# Side-chain swaps in an antibody against 4a-hydroxytetrahydrobiopterin dehydratase

The target was 4a-hydroxytetrahydrobiopterin dehydratase from Celerinatantimonas: MAKNEQIKANALDQSQISQLLSHLDHWQLQQVDNASRLVKKYRCTQFADAMLLANQIANMAQLENHHPRLTIQSQWVQVVWWSESCQGLTEMDFIMAARCDELAERNVG

The starting antibody Fv, with each chain numbered sequentially: VH: EVQLVESGGGLVQPGGSLRLSCAASGFTPSGNYMHWVRQAPGKGLEWVASINRRSGSTSYADSVKGRFTISADTSKNTAYLQMNSLRAEDTAVYYCARREIKIVDGGIYAVMAYWGQGTLVTVSS VL: DIQMTQSPSSLSASVGDRVTITCRASQSIGRYLAWYQQKPGSAPSLLIYSASTLQSGVPSRFSGSRSGTDFTLTISSLQPEDFATYYCQQSYHGSLWTFGQGTKVEIK

Predicted complex (target, then binder):
Amino acid sequence: MAKNEQIKANALDQSQISQLLSHLDHWQLQQVDNASRLVKKYRCTQFADAMLLANQIANMAQLENHHPRLTIQSQWVQVVWWSESCQGLTEMDFIMAARCDELAERNVG
Amino acid sequence: EVQLVESGGGLVQPGGSLRLSCAASGFTPSGNYMHWVRQAPGKGLEWVASINRRSGSTSYADSVKGRFTISADTSKNTAYLQMNSLRAEDTAVYYCARREIKIVDGGIYAVMAYWGQGTLVTVSS
Amino acid sequence: DIQMTQSPSSLSASVGDRVTITCRASQSIGRYLAWYQQKPGSAPSLLIYSASTLQSGVPSRFSGSRSGTDFTLTISSLQPEDFATYYCQQSYHGSLWTFGQGTKVEIK
Repeated sequence: MAKNEQIKANALDQSQISQLLSHLDHWQLQQVDNASRLVKKYRCTQFADAMLLANQIANMAQLENHHPRLTIQSQWVQVVWWSESCQGLTEMDFIMAARCDELAERNVG
Repeated sequence: EVQLVESGGGLVQPGGSLRLSCAASGFTPSGNYMHWVRQAPGKGLEWVASINRRSGSTSYADSVKGRFTISADTSKNTAYLQMNSLRAEDTAVYYCARREIKIVDGGIYAVMAYWGQGTLVTVSS
Repeated sequence: DIQMTQSPSSLSASVGDRVTITCRASQSIGRYLAWYQQKPGSAPSLLIYSASTLQSGVPSRFSGSRSGTDFTLTISSLQPEDFATYYCQQSYHGSLWTFGQGTKVEIK
């Protein structure tokens, strides 16, 4: 019986963040107010490609019930992950970042 | 499919230099890292060096730090290992490998999913 | 550095035998442990990652488990193609990796 199923995830500390970040490609840390955030830009050929990737990320986020900030422009989409409940980063943010990379790779190749 | 091909191995005297190449072809899954792993005759696997091809960030095993330099040319989809001040203990088959990021319940895991067939470096008088 | 101590260094077994190989990490690495198979003259190939997850295409007779810093690879019924050397590998930091010393599985 997992009593912890409903416990909010605590924000990861700096050593945990560093360890998890070492398993991602080109995600960067950004400090905004009281929160650490994961940020990456994906370059796209044209606006339609950027919108396709953004929609794929949005659909995945809906299924996982964890949502990013998306900024879409003509040839790129920026994706930002953080956990509002703890004002920082959790393991879920890193999982979602990796899933974004999977989606982006499918569109390139 | 993904294919990695190493080249540049051969016989060299102690103190000498060699440059190994790893050419990648085909579609490669996620990950920008290229890795070198070596295996001395009759011995186990030893990680040697890693490079993130986009950032240029590098890491080295203590046994080669200061003597070996890993680099990459993304336009040719090729990584290199410049080996200087070679010693007898550097004799090995050198493999290049690429990591893949696996996503499993509750975690992300980098693994060496793609390997070349290796190139032999022999350091002897 | 994180060290991986693998045992045994070699073993002899017959087709059909249950084979168990162990690997111990010098510190906690969570589930950041993979197993590789290497046949003579060939590069290693990935068998198991995240301690217990089978790579695509790997037969179900292979399994992995973890208890703390101890990791186990099991082959439930050894087949002729399984005679090879097996390595564990920690990937706690995604670019600084260590392999165990290897376990050679030989025909009895």

Every structure and every effect on binding described here came from computation, not from experiment.

Design 1. Heavy K102L and G106S together were predicted to be deleterious. Position 102 made no lasting contact as lysine or leucine. Heavy Gly106 had grazed the target's Glu91 and Ile95, while serine grazed only Glu91. Elsewhere, hydrogen bonds from heavy Ser30 to target Glu105 and from light Tyr32 to target Gln19 disappeared, as did the packing of heavy Asn32 on target Asp25. These distant losses may explain the decline, and the starting antibody remained the parent sequence.

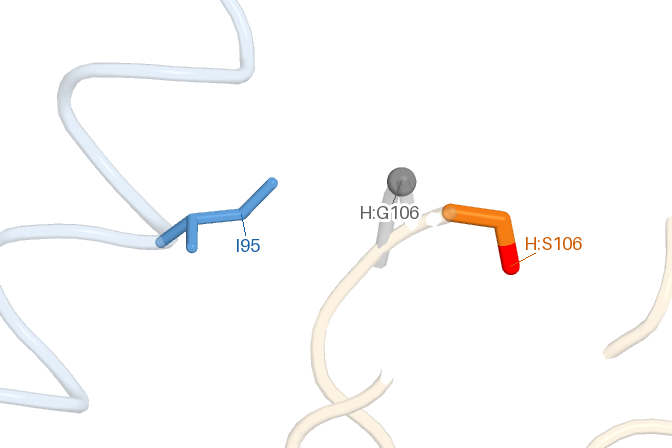
Heavy G106S near target Ile95, with the old side chain in gray, the new one in orange and target residues in blue. Dashes in these pictures mark polar contacts in a single prediction; some don't hold up in repeat predictions, and the text doesn't count them.

Design 2. The heavy swap E100K gave a better predicted binder and became the parent sequence. Neither glutamate nor lysine touched the target consistently, so contacts did not explain the gain. One possibility is that replacing a negative charge with a positive one suited a site containing the target's acidic Asp25, Glu102 and Glu105.

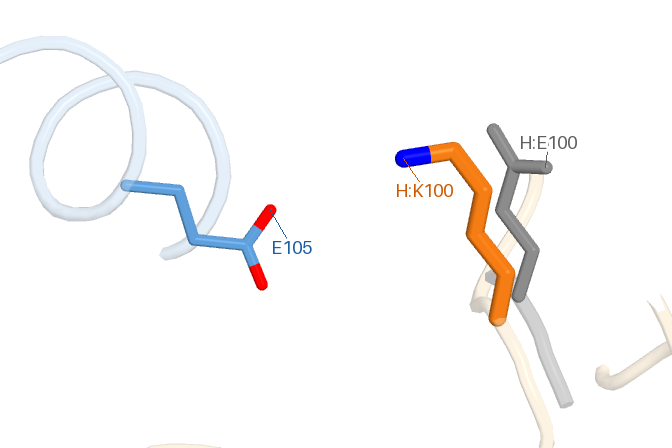
Heavy E100K with target Glu105.

Design 3. Pairing heavy I103W with light S95H was expected to hurt, and neither was kept. Heavy Ile103, in CDR-H3, had rested against Ala98, Arg99 and Glu102 on a target helix. Tryptophan kept Arg99 and reached Ile95 but left the other two, perhaps because its broad ring fitted that surface less well. Light His95 brushed target Ser22, where serine had made no regular contact, and heavy Asn32 stopped packing against target His26.

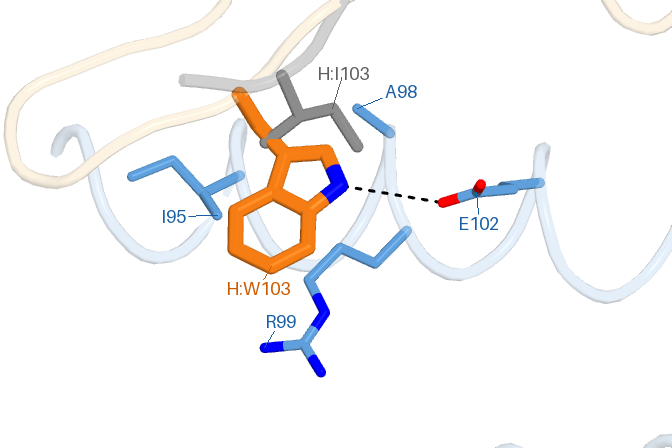
Heavy I103W with target Ile95, Ala98, Arg99 and Glu102.

Design 4. Heavy R99Y was predicted to destabilize the complex severely and was discarded. In the parent sequence, this CDR-H3 arginine formed a salt bridge with target Asp25, lay against His23 and hydrogen-bonded to the backbone of Ser22 and Leu24. With tyrosine, the antibody could not be placed reliably. Tyrosine has neither the positive charge nor the spread of hydrogen-bond donors of arginine, which probably made it a poor partner for this end of a target helix and the adjoining loop.

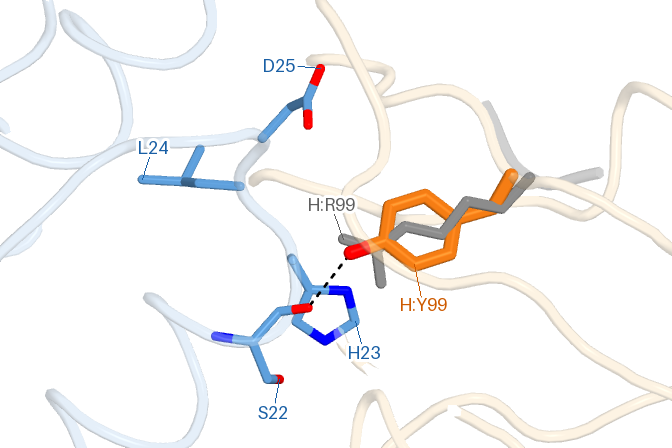
Heavy R99Y with target Ser22, His23, Leu24 and Asp25.

Design 5. With heavy K100I and G107V, the antibody was a much poorer predicted binder, and the parent sequence stood. Lys100 had no persistent contact, and Gly107 only skimmed target Ile95. The variant had no trustworthy binding geometry to inspect. Removing the recently added positive charge could have mattered, as could forcing a branched side chain onto a flexible glycine position in CDR-H3.

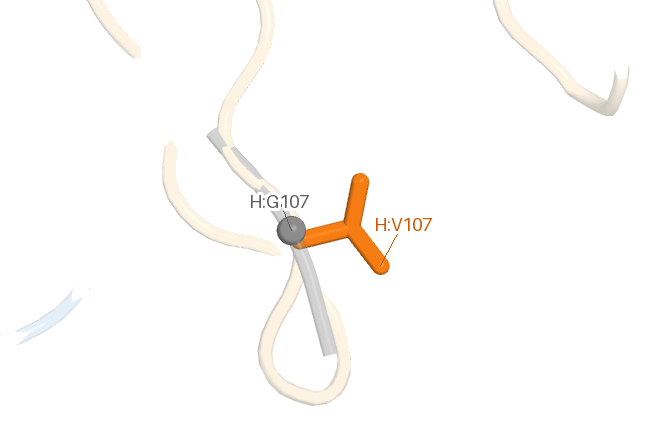
Heavy G107V, with no target residue near enough to be drawn.

Design 6. Heavy P29V and S30Y, both in CDR-H1, were predicted to be deleterious and were dropped. Position 29 made no stable contact either way, while Tyr30 gave up serine's hydrogen bond to target Glu105 without replacing it. Other contacts rearranged: heavy Tyr33 packed on target Asp25, heavy Asn52 hydrogen-bonded to His26, and heavy Arg98 formed a salt bridge with Glu105. Meanwhile, target His26 lost its packing with heavy Asn32 and its hydrogen bond with heavy Arg54. The new contacts apparently did not repay the losses.

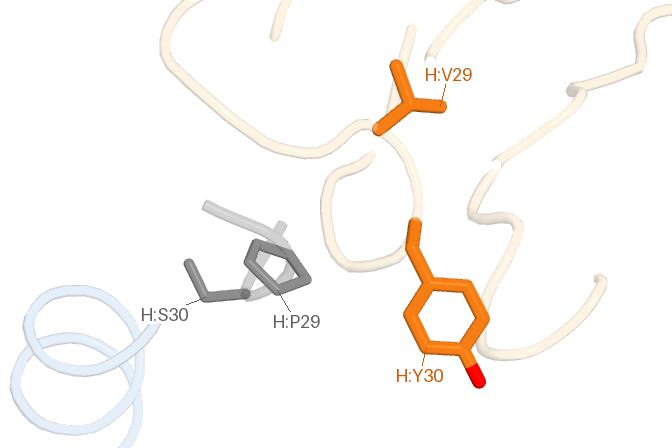
Heavy S30Y and P29V, with the old binder overlaid on the new pose and no target residue near enough to be drawn.

Design 7. Heavy R99K combined with light G94R was expected to hurt badly and was not retained. No dependable pose emerged. Lysine preserved the charge of heavy Arg99, but its amine may have been unable to serve target Asp25 and the Ser22 and Leu24 backbone at once. Light Gly94 had hydrogen-bonded to target Ser22 through its own backbone, and a bulky arginine could have disturbed that close approach. Either swap might have been responsible.

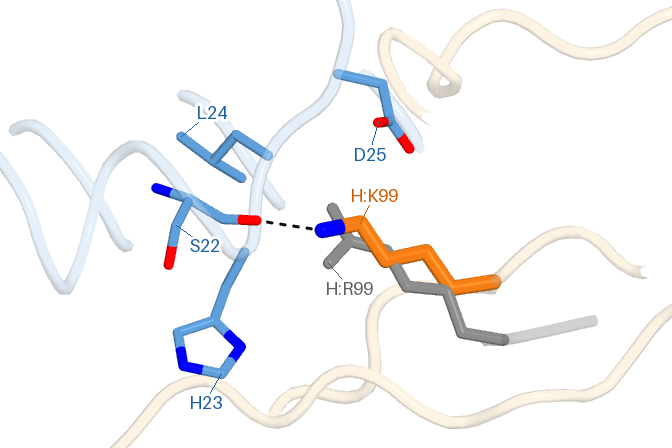
Heavy R99K with target Ser22, His23, Leu24 and Asp25.

Design 8. On its own, heavy S30Y was predicted to be neutral, leaving the parent sequence unchanged. Serine's hydrogen bond to target Glu105 gave way to packing against Tyr42 and Ala104 and a hydrogen bond to the Arg43 backbone, seemingly an even trade. This suggested that the decline in design 6 came from P29V or from the combination.

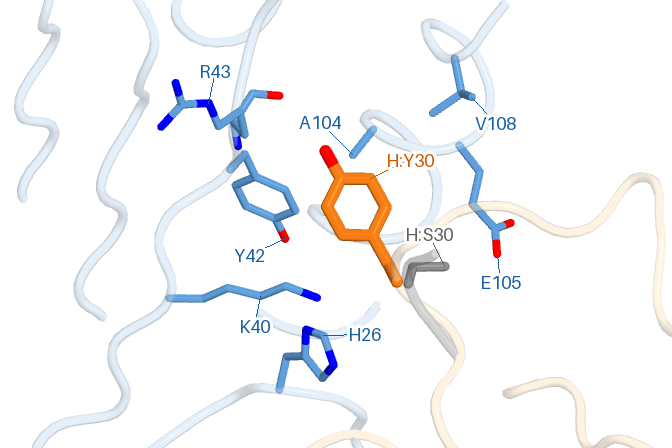
Heavy S30Y with target residues including Tyr42, Arg43, Ala104 and Glu105.

Design 9. The heavy swaps I101A and G107M were predicted to destabilize the complex greatly and were set aside. Ile101 had packed against target His23, and Gly107 had lightly touched Ile95, but the variant's placement was too uncertain to assign contacts. Alanine may have been too short to reach His23, while methionine added bulk where the loop had no side chain.

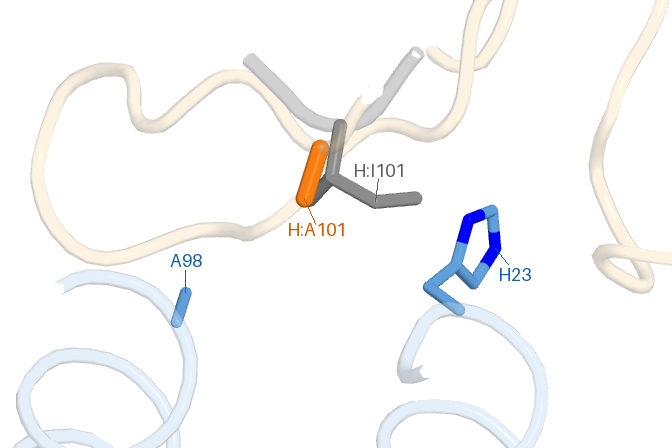
Heavy I101A with target His23 and Ala98.

Design 10. Heavy I103L with light Y32R made a far poorer predicted binder, so neither was carried forward. Leucine kept isoleucine's contacts with target Ala98, Arg99 and Glu102. Light Tyr32, in CDR-L1, had hydrogen-bonded to target Gln19 and packed against both Gln19 and His23. Arginine packed against and hydrogen-bonded to His23 but abandoned Gln19. Although heavy Ile108 gained contact with target Leu20, losing the aromatic ring looked the likelier cause, an inference the paired swaps could not confirm.

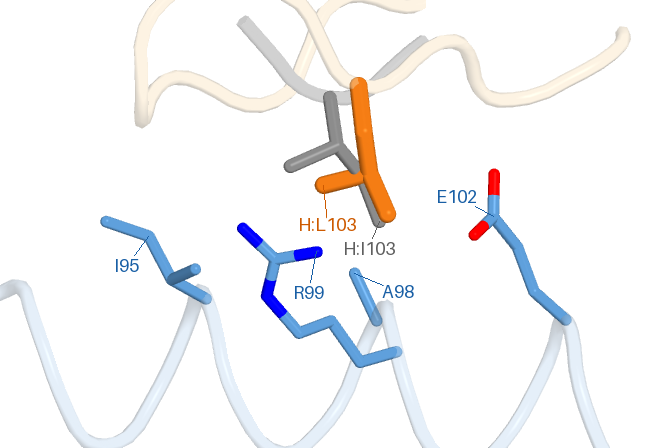
Heavy I103L with target Ile95, Ala98, Arg99 and Glu102.

Design 11. Heavy R99Q and light Y32W were predicted to be strongly deleterious, and the parent sequence was retained. The model found no convincing way to seat this antibody. Glutamine can donate hydrogen bonds but cannot reproduce arginine's salt bridge with target Asp25. Tryptophan kept an aromatic ring at the position facing target Gln19 and His23, but was larger and lacked tyrosine's hydroxyl. Given design 4, losing heavy Arg99 might have been enough.

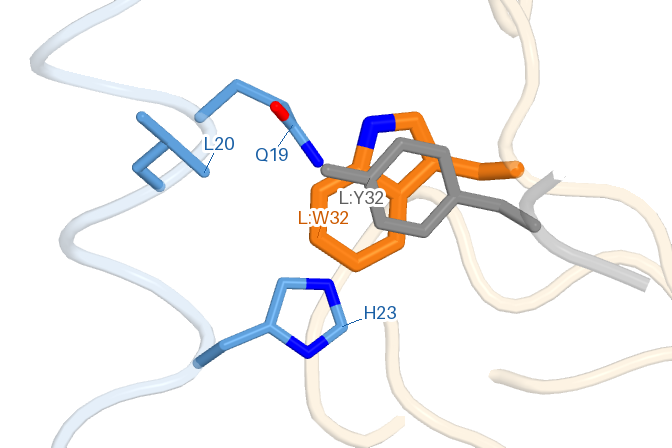
Light Y32W with target Gln19, Leu20 and His23.

Design 12. Introducing heavy N32I and light G94P was expected to hurt substantially, and both were left behind. Again the pose was unreliable. Heavy Asn32 had nestled against target Asp25 and His26 and hydrogen-bonded to His26, a polar role that an isoleucine side chain cannot fill. Proline restricts the backbone and has no amide hydrogen, so it may have disrupted the bond between light Gly94 and target Ser22.

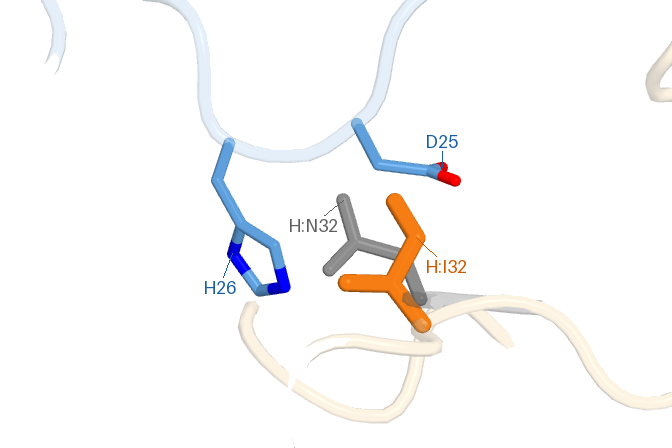
Heavy N32I with target Asp25 and His26, the variant overlaid on the earlier design's pose.

Design 13. Heavy R54F plus light Y92T was predicted to be neutral and was not adopted. In CDR-H2, phenylalanine still packed against target His26 but lacked arginine's hydrogen bond to it. Light Thr92 lost tyrosine's packing on target Gln19 yet kept the backbone hydrogen bonds to Gln19 and His23, which may explain the tolerance: such bonds need no particular side chain. Heavy Ile108 also gained contact with target Leu20, while heavy Ser30 lost its bond to Glu105.

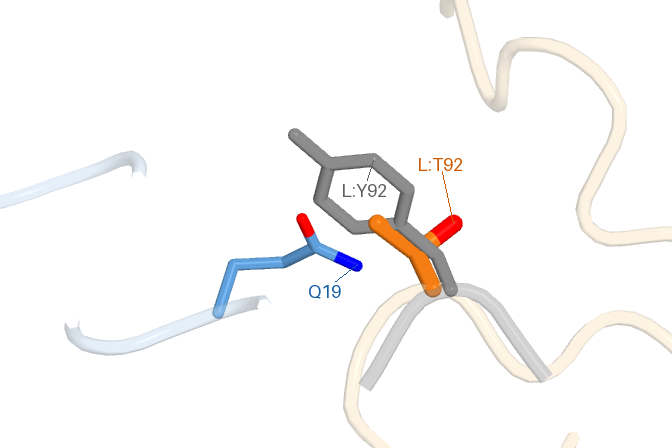
Light Y92T with target Gln19.

Design 14. Heavy G107P alone yielded a much poorer predicted binder and was rejected. Glycine's faint contact with target Ile95 was exchanged for equally faint ones with Leu20 and Glu91, hardly enough to explain the drop. Together with the valine and methionine designs, this suggested that CDR-H3 needed glycine's small size or backbone freedom here, beside heavy Ile108 and its hydrophobic contacts.

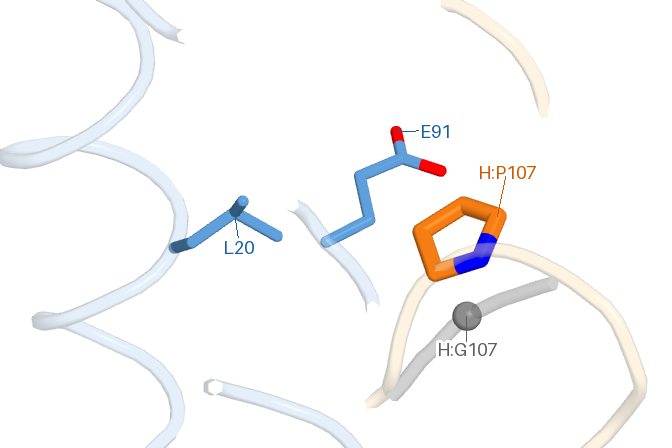
Heavy G107P with target Leu20 and Glu91.

Design 15. Heavy N52D and I101T were predicted to stabilize the complex, and both entered the parent sequence. Position 52 had no consistent contact before or after. Where Ile101 had packed against target His23, threonine hydrogen-bonded to that residue's backbone, and heavy Ala110 picked up packing against His23. Threonine is branched like isoleucine but carries a hydroxyl, a plausible advantage beside an accessible backbone group, although neither swap was tested alone.

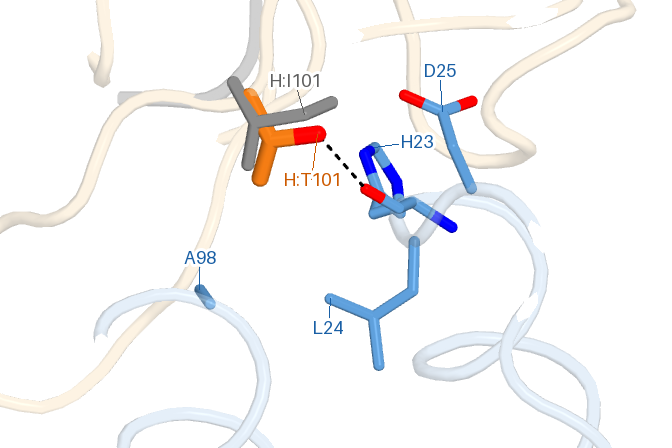
Heavy I101T with target His23, Leu24, Asp25 and Ala98.

Design 16. Heavy V104T with G106S was predicted to be beneficial, and this design became the parent sequence. Thr104 grazed target Ile95, which valine had not regularly reached, while Ser106 kept only the light touch on Glu91 and lost that on Ile95. Such marginal contacts did not explain the gain. G106S had also appeared in the poorer design 1, so its own contribution remained unresolved.

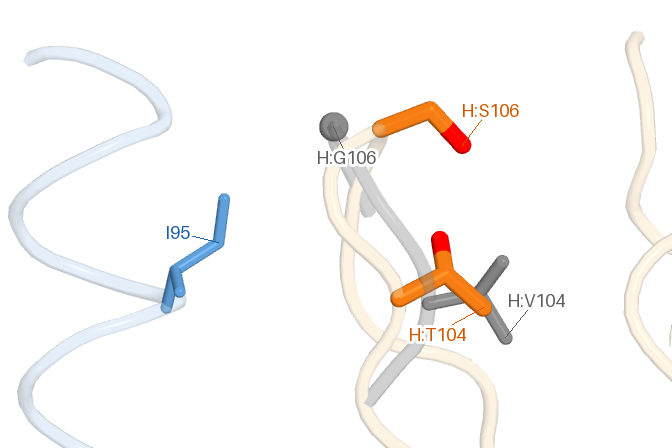
Heavy G106S and V104T with target Ile95.

Design 16 was the best overall and a far better predicted binder than the starting antibody. It carried heavy N52D, E100K, I101T, V104T and G106S, and its interface was modelled with confidence.

Its sequence was: VH: EVQLVESGGGLVQPGGSLRLSCAASGFTPSGNYMHWVRQAPGKGLEWVASIDRRSGSTSYADSVKGRFTISADTSKNTAYLQMNSLRAEDTAVYYCARRKTKITDSGIYAVMAYWGQGTLVTVSS VL: DIQMTQSPSSLSASVGDRVTITCRASQSIGRYLAWYQQKPGSAPSLLIYSASTLQSGVPSRFSGSRSGTDFTLTISSLQPEDFATYYCQQSYHGSLWTFGQGTKVEIK

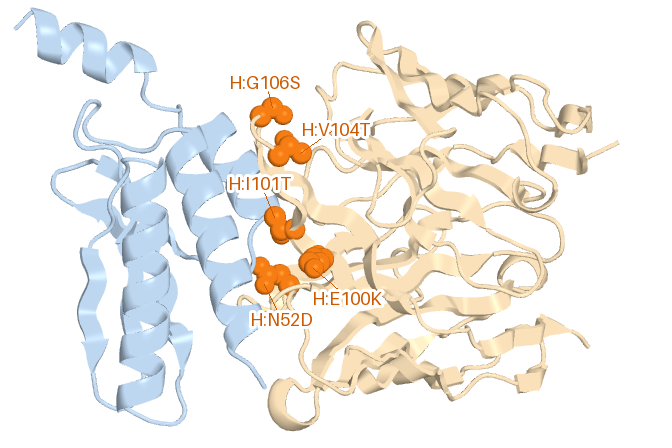
The final complex, with the target in pale blue, the antibody in pale orange and side chains that differ from the start as orange spheres.

For this target, the predictions favored a binder that surrounded the stretch from Gln19 to His26. Heavy position 99 called for arginine, pairing with Asp25 while bonding to the target backbone. The best design also placed a small hydroxyl side chain at heavy 101 by the His23 backbone, asparagine at heavy 32 against His26, and tyrosine at light 32 over Gln19 and His23. Backbone hydrogen bonds came from heavy Ala110 and light Ser91, Tyr92 and Gly94. Branched hydrophobic side chains covered the neighboring surface, with heavy Ile103 on target Ala98, Arg99 and Glu102, and heavy Ile108 on His23, Leu24, Phe94 and Ile95.

The predictions also preferred lysine to glutamate at heavy 100, and tolerated change at heavy 30 and jointly at heavy 54 and light 92. They argued most clearly against replacing heavy Arg99 or Gly107. On the less certain evidence of paired swaps, they also discouraged a bulky ring at heavy 103, a hydrophobic residue at heavy 32, and replacing light Tyr32 or Gly94.